The starting design was a 64-residue minibinder modelled against a UspA domain-containing protein from Campylobacterales. Every structure and outcome described here was computed, with the effect of each edit inferred from a predicted complex rather than measured.

Target sequence: MNIGITGHRDIIVTKELKQDIEKLFIKLLFLKQEVVLLSPLADGADRFVANIYLDVFKDKAKLIVPMPFHKERYLEDFDIKFQKEFLEYIKIADEVFEVENIQECNYKSVGVYVADKSDILLALWDGTFNGKSGGTGDIVNYARSIGKEVVHILCKRTI

Starting binder sequence: QLPPLSIKDFLRVMRLLPKVYGPPEFLAEAKEMYKEYKEAYEENGGSYEDEDEEAREEVEEYLQ

Modelled complex:
Amino acid sequence: MNIGITGHRDIIVTKELKQDIEKLFIKLLFLKQEVVLLSPLADGADRFVANIYLDVFKDKAKLIVPMPFHKERYLEDFDIKFQKEFLEYIKIADEVFEVENIQECNYKSVGVYVADKSDILLALWDGTFNGKSGGTGDIVNYARSIGKEVVHILCKRTI
Amino acid sequence: QLPPLSIKDFLRVMRLLPKVYGPPEFLAEAKEMYKEYKEAYEENGGSYEDEDEEAREEVEEYLQ
């Protein structure tokens, strides 16, 4: 089973949000022998979910990292302290690669790739549409349009 | 169609439940999950080879 992630970079982390995701992964661990996470490992939702996934699945985890750019360019998106975290994750990831930019922008191309490869798309999303191509709402709309199951985990943003 | 976890992996699931449930809820959830696990094991005709008697006994002790 392939689980994809889309979500805001500026999420407010709460105990309830963490527990909602833990419950989901604990149930998936119980029901499935193999669960693959596709996460671009952007700041916020992508890494928050990846942290929980790796903690729950441990040696059963399989992490795939589709990137919007090659590694050196992608690192420029992150503050220096989060660059180190990213580099540690890609060391333990099972697959790491750059997605071909065939959409309106590189970030949308990654979101579409994740949705296409997923059986279930996790969306850490405040439920609002801002019209931004490649934003969380845009990827959720795309995933639903192609019949993917979207699990919406309501979250708030820091701004 | 796919068989559920090994008994050792089921024990790991049970050990995670306190992260997300409080008493008595995690015990009730663990008991229900163990019932489902045993039913799925039986439905697969023993396609899971659970040779780990020690882990099974630990699961059952945990649920007391």
């Amino acid at each position: 089973m392939n689980i994809g992630i889309t979500g805001h970079r500026d999420i407010i982390v709460t105990k309830e949000l963490k527990q909602d995701i833990e419950k989901l992964f604990i149930k998936l661990l119980f029901l499935k022998q193999e669960v693959v996470l596709l996460s671009p490992l952007a700041d916020g939702a992508d890494r928050f979910v990846a942290n929980i996934y790796l903690d729950v699945f441990k040696d059963k985890a399989k992490l795939i990292v589709p990137m919007p750019f090659h590694k050196e360019r992608y690192l420029e998106d992150f503050d220096i302290k989060f660059q180190k975290e990213f580099l540690e994750y890609i060391k333990i990831a099972d697959e790491v690669f750059e997605v071909e930019n065939i959409q309106e922008c590189n970030y949308k191309s990654v979101g579409v790739y994740v949705a296409d490869k997923s059986d279930i798309l996790l969306a850490l999303w405040d439920g609002t549409f801002n019209g931004k191509s490649g934003g969380t709402g845009d990827i959720v709309n795309y995933a639903r349009s192609i019949g993917k199951e979207v699990v919406h985990i309501l979250c708030k943003r820091t701004i | 169609q796919l068989p559920p976890l090994s008994i050792k992996d089921f024990l790991r699931v049970m050990r995670l439940l306190p992260k997300v449930y409080g008493p008595p809820e995690f015990l009730a959830e663990a008991k229900e999950m163990y019932k489902e696990y045993k039913e799925a094991y039986e439905e697969n005709g023993g396609s899971y080879e659970d040779e780990d008697e020690e882990a099974r006994e630990e699961v059952e002790e945990y649920l007391q």

The binder's first helix lay across a helical stretch of the target. Binder residues Val13 and Leu16 rested on the target's Leu29 and Ile26, respectively, while Val20 and Tyr21 sat near the target's Lys23. The target's Phe30 was surrounded by binder residues Leu5, Phe10, Val13, Met33 and Glu36. Salt bridges bordered this nonpolar patch, joining the binder's Asp9, Arg12, Lys19 and Glu36 to the target's Lys60, Asp59, Asp55 and Lys27, in that order.

Each design was made from, and compared with, the best one so far, called the template. Edited residues always belong to the binder.

## Design 1: Leu17 to Glu

The predicted outcome of changing Leu17 to Glu was a large loss in engagement of the target. Leu17, in the first helix, had only grazed the target's Ile26, and the variant could not be placed reliably. So light a contact hardly explains the loss. A carboxylate may have been costly in nonpolar surroundings, or the leucine may have supported the binder's own fold. The edit was dropped.

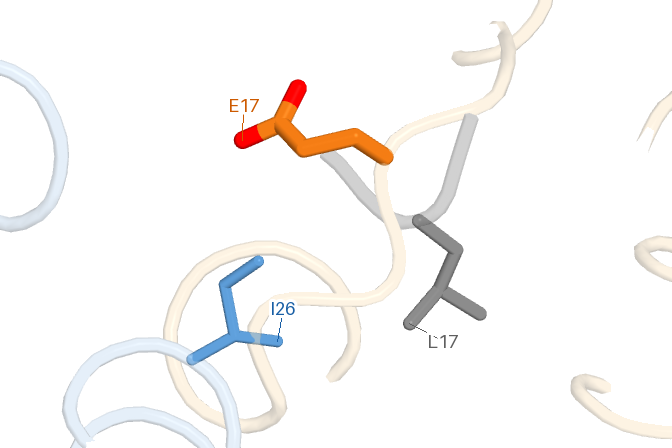
Leu17 to Glu is laid onto the template's pose near the target's Ile26, with the old side chain gray, the new one orange and target residues blue. In every panel, a dashed line is a polar contact in that particular model; a bond that most other predictions lack is treated as absent in the text.

## Design 2: Asp9 to Lys and Arg12 to Tyr

The binder carrying Asp9 to Lys and Arg12 to Tyr underperformed the template in predicted binding. Asp9 had paired with the target's Lys60, while Arg12 had paired with Asp59 and hydrogen-bonded to the backbone of Phe57. No dependable binding mode emerged. Placing a lysine opposite Lys60 plausibly turned attraction into repulsion, although this design could not separate the two edits. The template was unchanged.

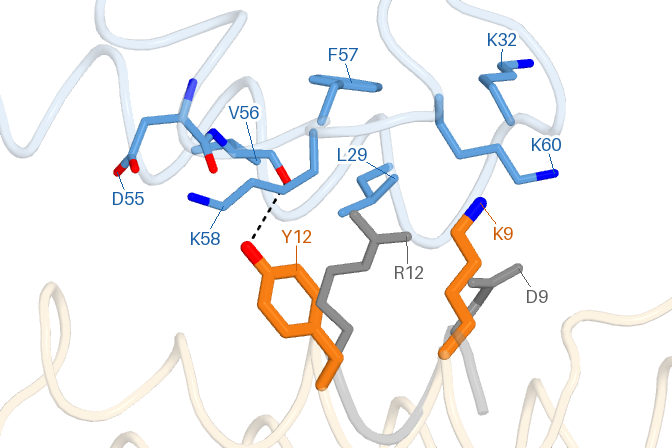
Asp9 to Lys and Arg12 to Tyr are shown near target residues including Leu29, Asp55, Val56, Phe57 and Lys60.

## Design 3: Pro4 to Asn

With Pro4 changed to Asn, the binder was predicted to hold the target less avidly. Pro4, in the N-terminal loop, had made no lasting contact with the target, and the variant's placement was uncertain, so the contacts offer no explanation. Proline restricts the backbone and may have helped to position neighboring Leu5 against the target's Phe30. The proline was retained.

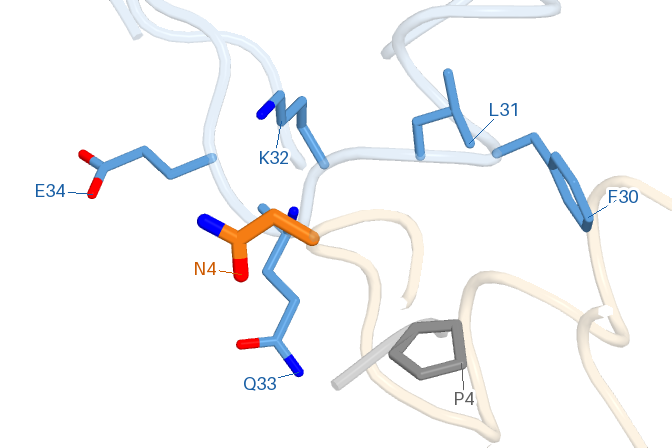
Pro4 to Asn is laid onto the template's pose beside target residues Phe30 through Glu34.

## Design 4: Phe10 to Arg and Arg12 to Pro

Changing Phe10 to Arg and Arg12 to Pro produced much weaker predicted binding. Phe10 had rested against the target's Phe30, and Arg12 had reached Phe57 and Asp59. The variant found no convincing position. Either edit could have been responsible, since arginine brings charge into a nonpolar cluster and proline disrupts a helix's backbone hydrogen bonds. Both were discarded.

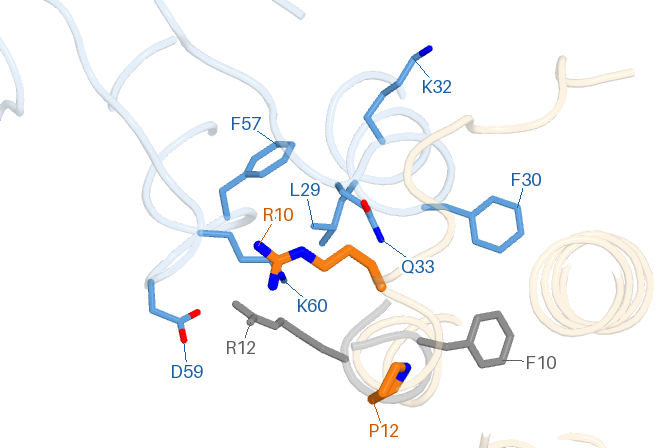
Phe10 to Arg and Arg12 to Pro are laid onto the template's pose near target residues including Phe30, Phe57 and Asp59.

## Design 5: Arg12 to Tyr and Glu36 to Ile

Given Arg12 to Tyr and Glu36 to Ile, binding was expected to improve. Position 12 gave up the target's Phe57 and Asp59. Instead, the tyrosine lay against Leu29 and hydrogen-bonded to the backbone of Asp55 and Val56. In the second helix, Ile36 lost the salt bridge to the target's Lys27 but kept the contact with Phe30.

Tyrosine seems suited to the boundary of a nonpolar patch, where its ring can cover a leucine while its hydroxyl reaches backbone groups. Isoleucine likewise offers Phe30 a greasier neighbor than glutamate does. Neither edit was isolated, but Tyr12's presence here made Lys9 the likelier liability in design 2. This design became the template.

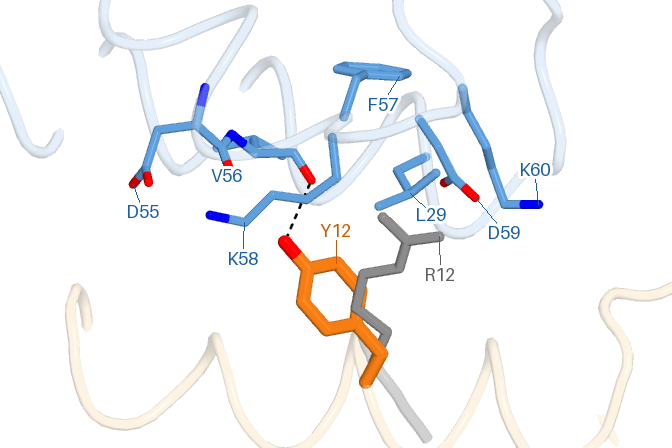
Arg12 to Tyr is shown with the target's Leu29 and the stretch from Asp55 to Lys60.

## Design 6: Asp9 to Leu and Leu16 to Tyr

The computed result of changing Asp9 to Leu and Leu16 to Tyr was a steep decline in binding. Asp9 had supplied the salt bridge to the target's Lys60, and Leu16 had covered Ile26. The new complex was too uncertain to interpret. Both designs that removed Asp9 had now lost ground, which suggests that its charge mattered, though Tyr16 could also have contributed. Neither edit was kept.

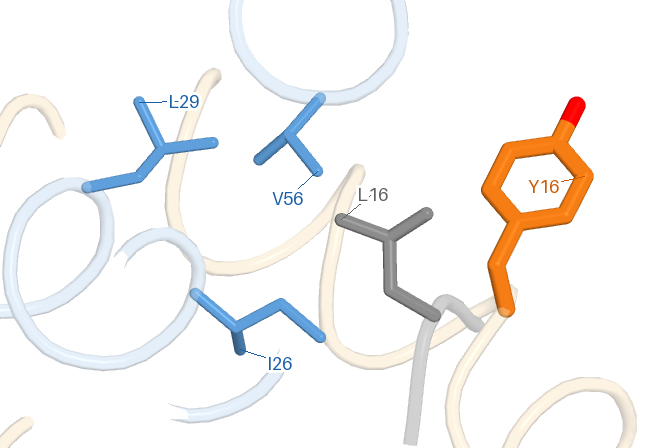
Leu16 to Tyr is laid onto the template's pose near the target's Ile26, Leu29 and Val56.

## Design 7: Leu5 to Lys and Val20 to Leu

The design bearing Leu5 to Lys and Val20 to Leu fell far short of the template in modelled binding. Leu5 had touched the target's Phe30 and Lys32, and Val20 had nestled among Gln19, Glu22, Lys23 and Ile26. No trustworthy arrangement was obtained. Lys5 would put a positive charge beside Lys32, while the longer Leu20 might crowd a site that fitted valine. The template stood.

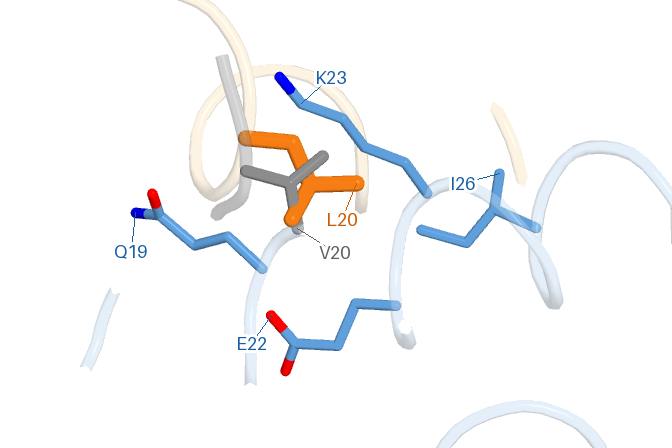
Val20 to Leu is shown among the target's Gln19, Glu22, Lys23 and Ile26.

## Design 8: Pro4 to Lys and Met33 to Gln

With Pro4 changed to Lys and Met33 to Gln, the binder was expected to bind far less avidly. In this template Pro4 brushed the target's Lys32, and Met33 leaned on Phe30 from the second helix. The variant had no well-defined placement. Glutamine is close to methionine in size, but its polar amide probably suits an aromatic face less well. Replacing Pro4 had already been costly by itself, however, so the blame could not be assigned. Both edits were rejected.

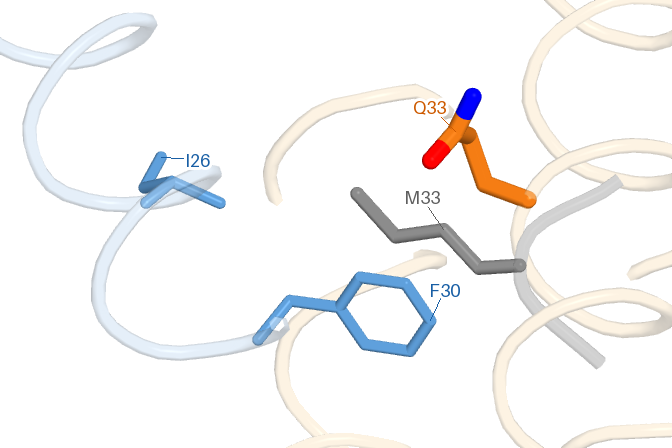
Met33 to Gln is laid onto the template's pose beside the target's Ile26 and Phe30.

## Design 9: Val20 to His and Tyr21 to Ala

Changing Val20 to His and Tyr21 to Ala yielded far weaker computed binding. Val20 had fitted against the target's helix from Gln19 to Ile26, and Tyr21, in the following loop, had lain along Lys23. The variant could not be positioned with confidence. Histidine is bulkier and more polar than valine, and alanine has no ring to cover the hydrocarbon stem of a lysine, so either edit may have loosened this end of the interface. Neither was carried forward.

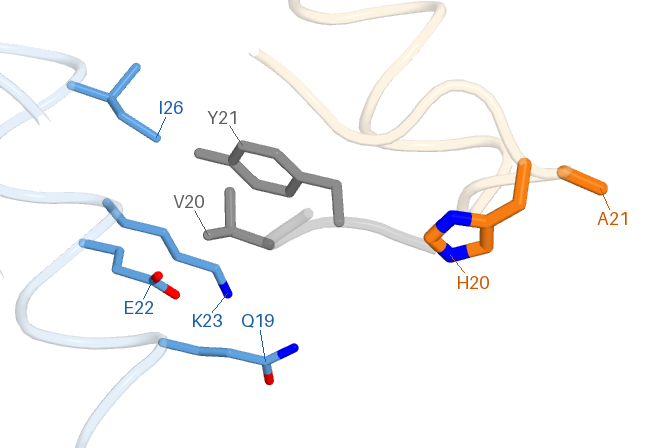
Val20 to His and Tyr21 to Ala are laid onto the template's pose near the target's Gln19, Glu22, Lys23 and Ile26.

## Design 10: Leu2 to Ser and Tyr37 to Trp

Given Leu2 to Ser and Tyr37 to Trp, expected binding was essentially unaltered. Leu2 had skimmed the target's Lys32 and Gln33, whereas Ser2 made no persistent contact. Tyr37 had scarcely reached the target's Phe30, and the larger Trp37 settled against it. A small gain may have offset a small loss, or both edits may have mattered little. The template remained as it was.

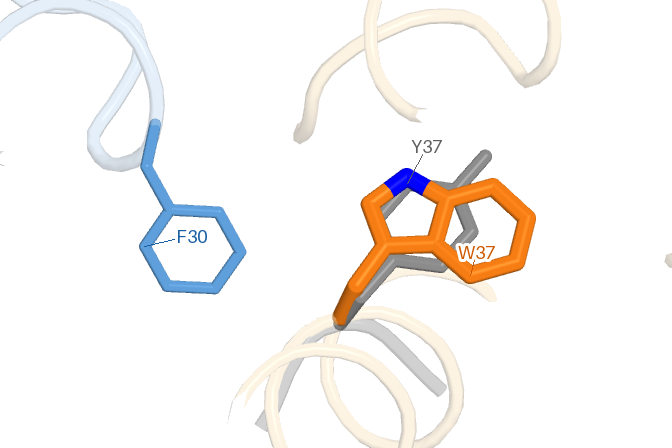
Tyr37 to Trp is shown beside the target's Phe30.

## Design 11: Pro3 to Gln and Tyr21 to Gln

The predicted consequence of changing Pro3 to Gln and Tyr21 to Gln was a severe loss of engagement. Pro3 had made only glancing contact with the target's Lys32, while Tyr21 had rested on Lys23. No reliable complex was predicted. As in design 9, the loss accompanied removal of the ring at position 21, although a more flexible N-terminal loop was another possible cause. The edits were set aside.

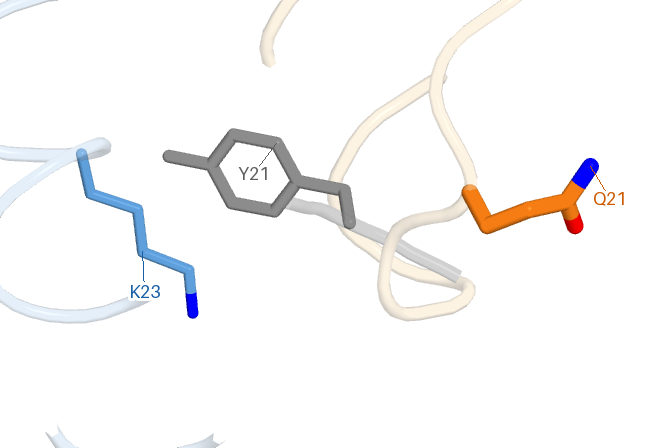
Tyr21 to Gln is laid onto the template's pose next to the target's Lys23.

## Design 12: Leu16 to Trp and Tyr37 to Trp

The binder carrying Leu16 to Trp and Tyr37 to Trp outperformed the template in predicted binding. Where Leu16 had met the target's Ile26, Trp16 spread across Glu22, Ile26, Asp55 and Val56. Trp37 again closed onto Phe30, while Val20 slipped away from the target's Gln19 and Ile26.

The broad indole at position 16 appeared to span two target helices, covering surface beyond a leucine's reach. It was the likelier source of the gain, since Trp37 had brought no net benefit in design 10, but it was never tested alone. The result also argued against bulk at position 16 as the sole problem in design 6. Both edits entered the template.

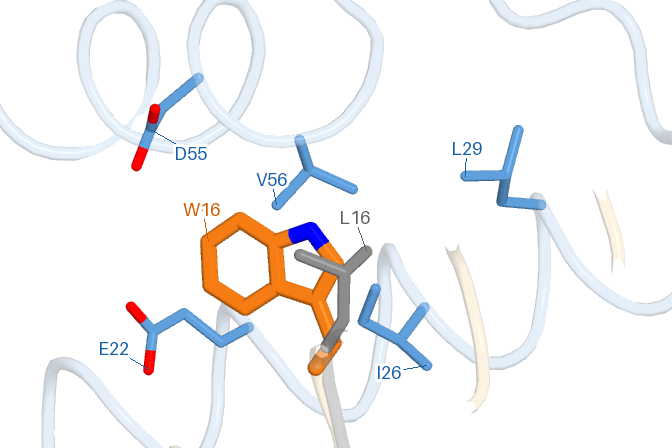
Leu16 to Trp is shown with the target's Glu22, Ile26, Leu29, Asp55 and Val56.

## Design 13: Asp50 to Ser

With Asp50 changed to Ser, the binder was predicted to bind much as before. This loop position lay away from the interface, and neither side chain engaged the target consistently. Exchanging small polar residues there presumably disturbed little. The edit was not adopted.

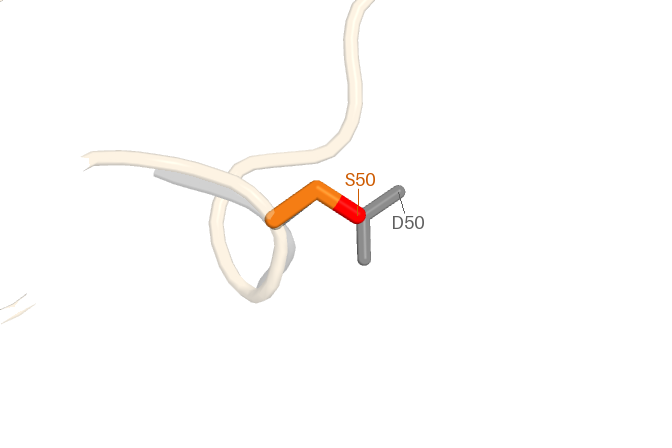
Asp50 to Ser is shown with no target residue near enough to be drawn.

## Design 14: Phe10 to Arg

Changing Phe10 to Arg gave sharply weaker modelled binding. The aromatic contact with the target's Phe30 was replaced by no credible binding mode. This design isolated an edit from design 4 and showed that it could cause a large predicted loss without Pro12. The cluster around Phe30, and perhaps the binder's core, apparently tolerated a charged side chain poorly. Phe10 stayed.

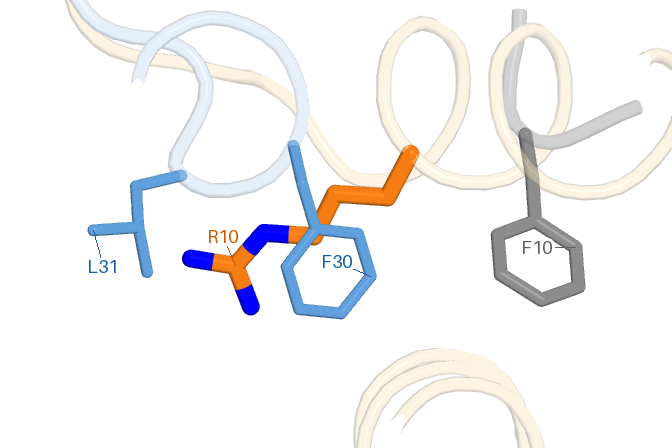
Phe10 to Arg is laid onto the template's pose near the target's Phe30 and Leu31.

## Design 15: Val13 to Ile

Given Val13 to Ile, binding was expected to stay about the same. Both side chains sat against the target's Leu29 and Phe30. Isoleucine preserves valine's branched, nonpolar character, and its extra carbon seemed to fit without reaching a new partner. The template kept valine.

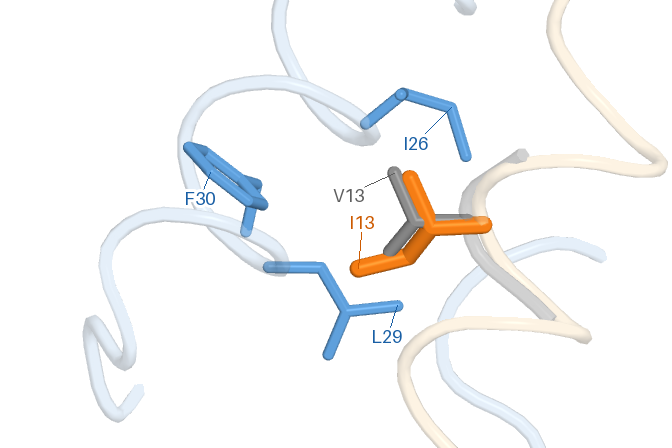
Val13 to Ile is shown against the target's Ile26, Leu29 and Phe30.

## Design 16: Pro18 to Lys

The predicted outcome of changing Pro18 to Lys was an improvement in engagement. Neither residue held a contact with the target, but the interface shifted elsewhere. Val20 regained the target's Gln19 and Ile26, while Leu5 left Lys32 and Lys19 lost its backbone hydrogen bond to Gln19. The effect was therefore probably indirect: removing a proline may have let the end of the first helix adopt a more regular shape and reseat Val20. The edit was kept.

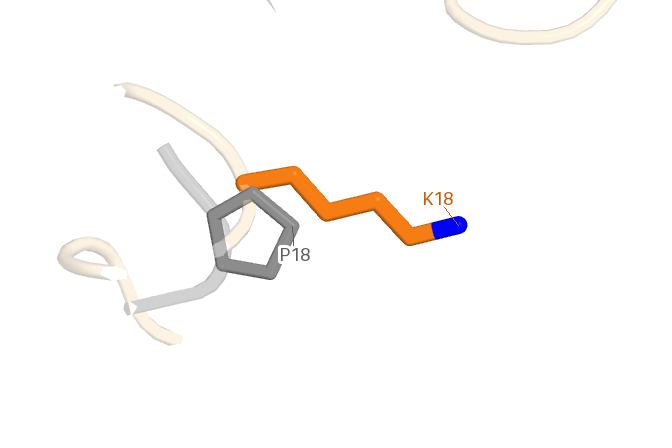
Pro18 to Lys is shown without target residues, none being close enough to draw.

## The final design

Design 16 was the best overall, with a confidently modelled interface and predicted binding far better than that of the start. It carried Arg12 to Tyr, Leu16 to Trp, Pro18 to Lys, Glu36 to Ile and Tyr37 to Trp.

Final binder sequence: QLPPLSIKDFLYVMRWLKKVYGPPEFLAEAKEMYKIWKEAYEENGGSYEDEDEEAREEVEEYLQ

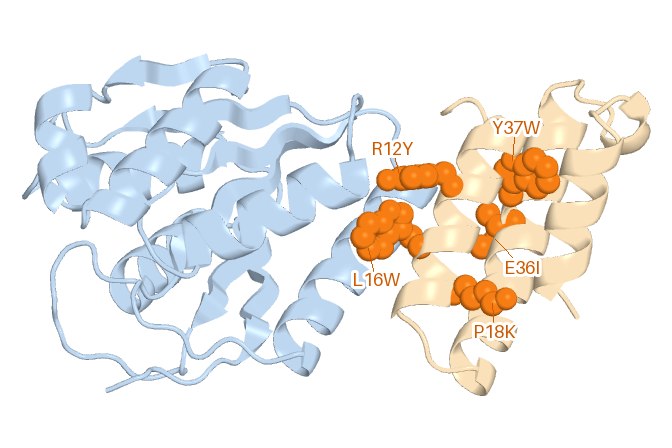
The final complex is shown with the target pale blue, the binder pale orange and the side chains that differ from the start as orange spheres.

## What this target wants from a binder

The predictions favored a nonpolar enclosure for the target's Phe30, formed by binder residues Leu5, Phe10, Val13, Met33, Ile36 and Trp37, with isoleucine serving equally at position 13. They also favored aromatics reaching toward the target's Asp55 and Val56: Tyr12 to cover Leu29 and hydrogen-bond to the backbone, and Trp16 to bridge across from Glu22 and Ile26. At the edges, the preferred designs kept an acidic Asp9 opposite the target's Lys60, and a compact Val20 and aromatic Tyr21 against Lys23, although these positions were only edited in pairs.

The predictions argued most clearly against charge at binder positions 10 and 17, and less directly against polar replacements for Leu5 and Met33. Prolines had to be judged by their setting, since the models preferred keeping Pro4 in the loop but replacing Pro18 in the helix.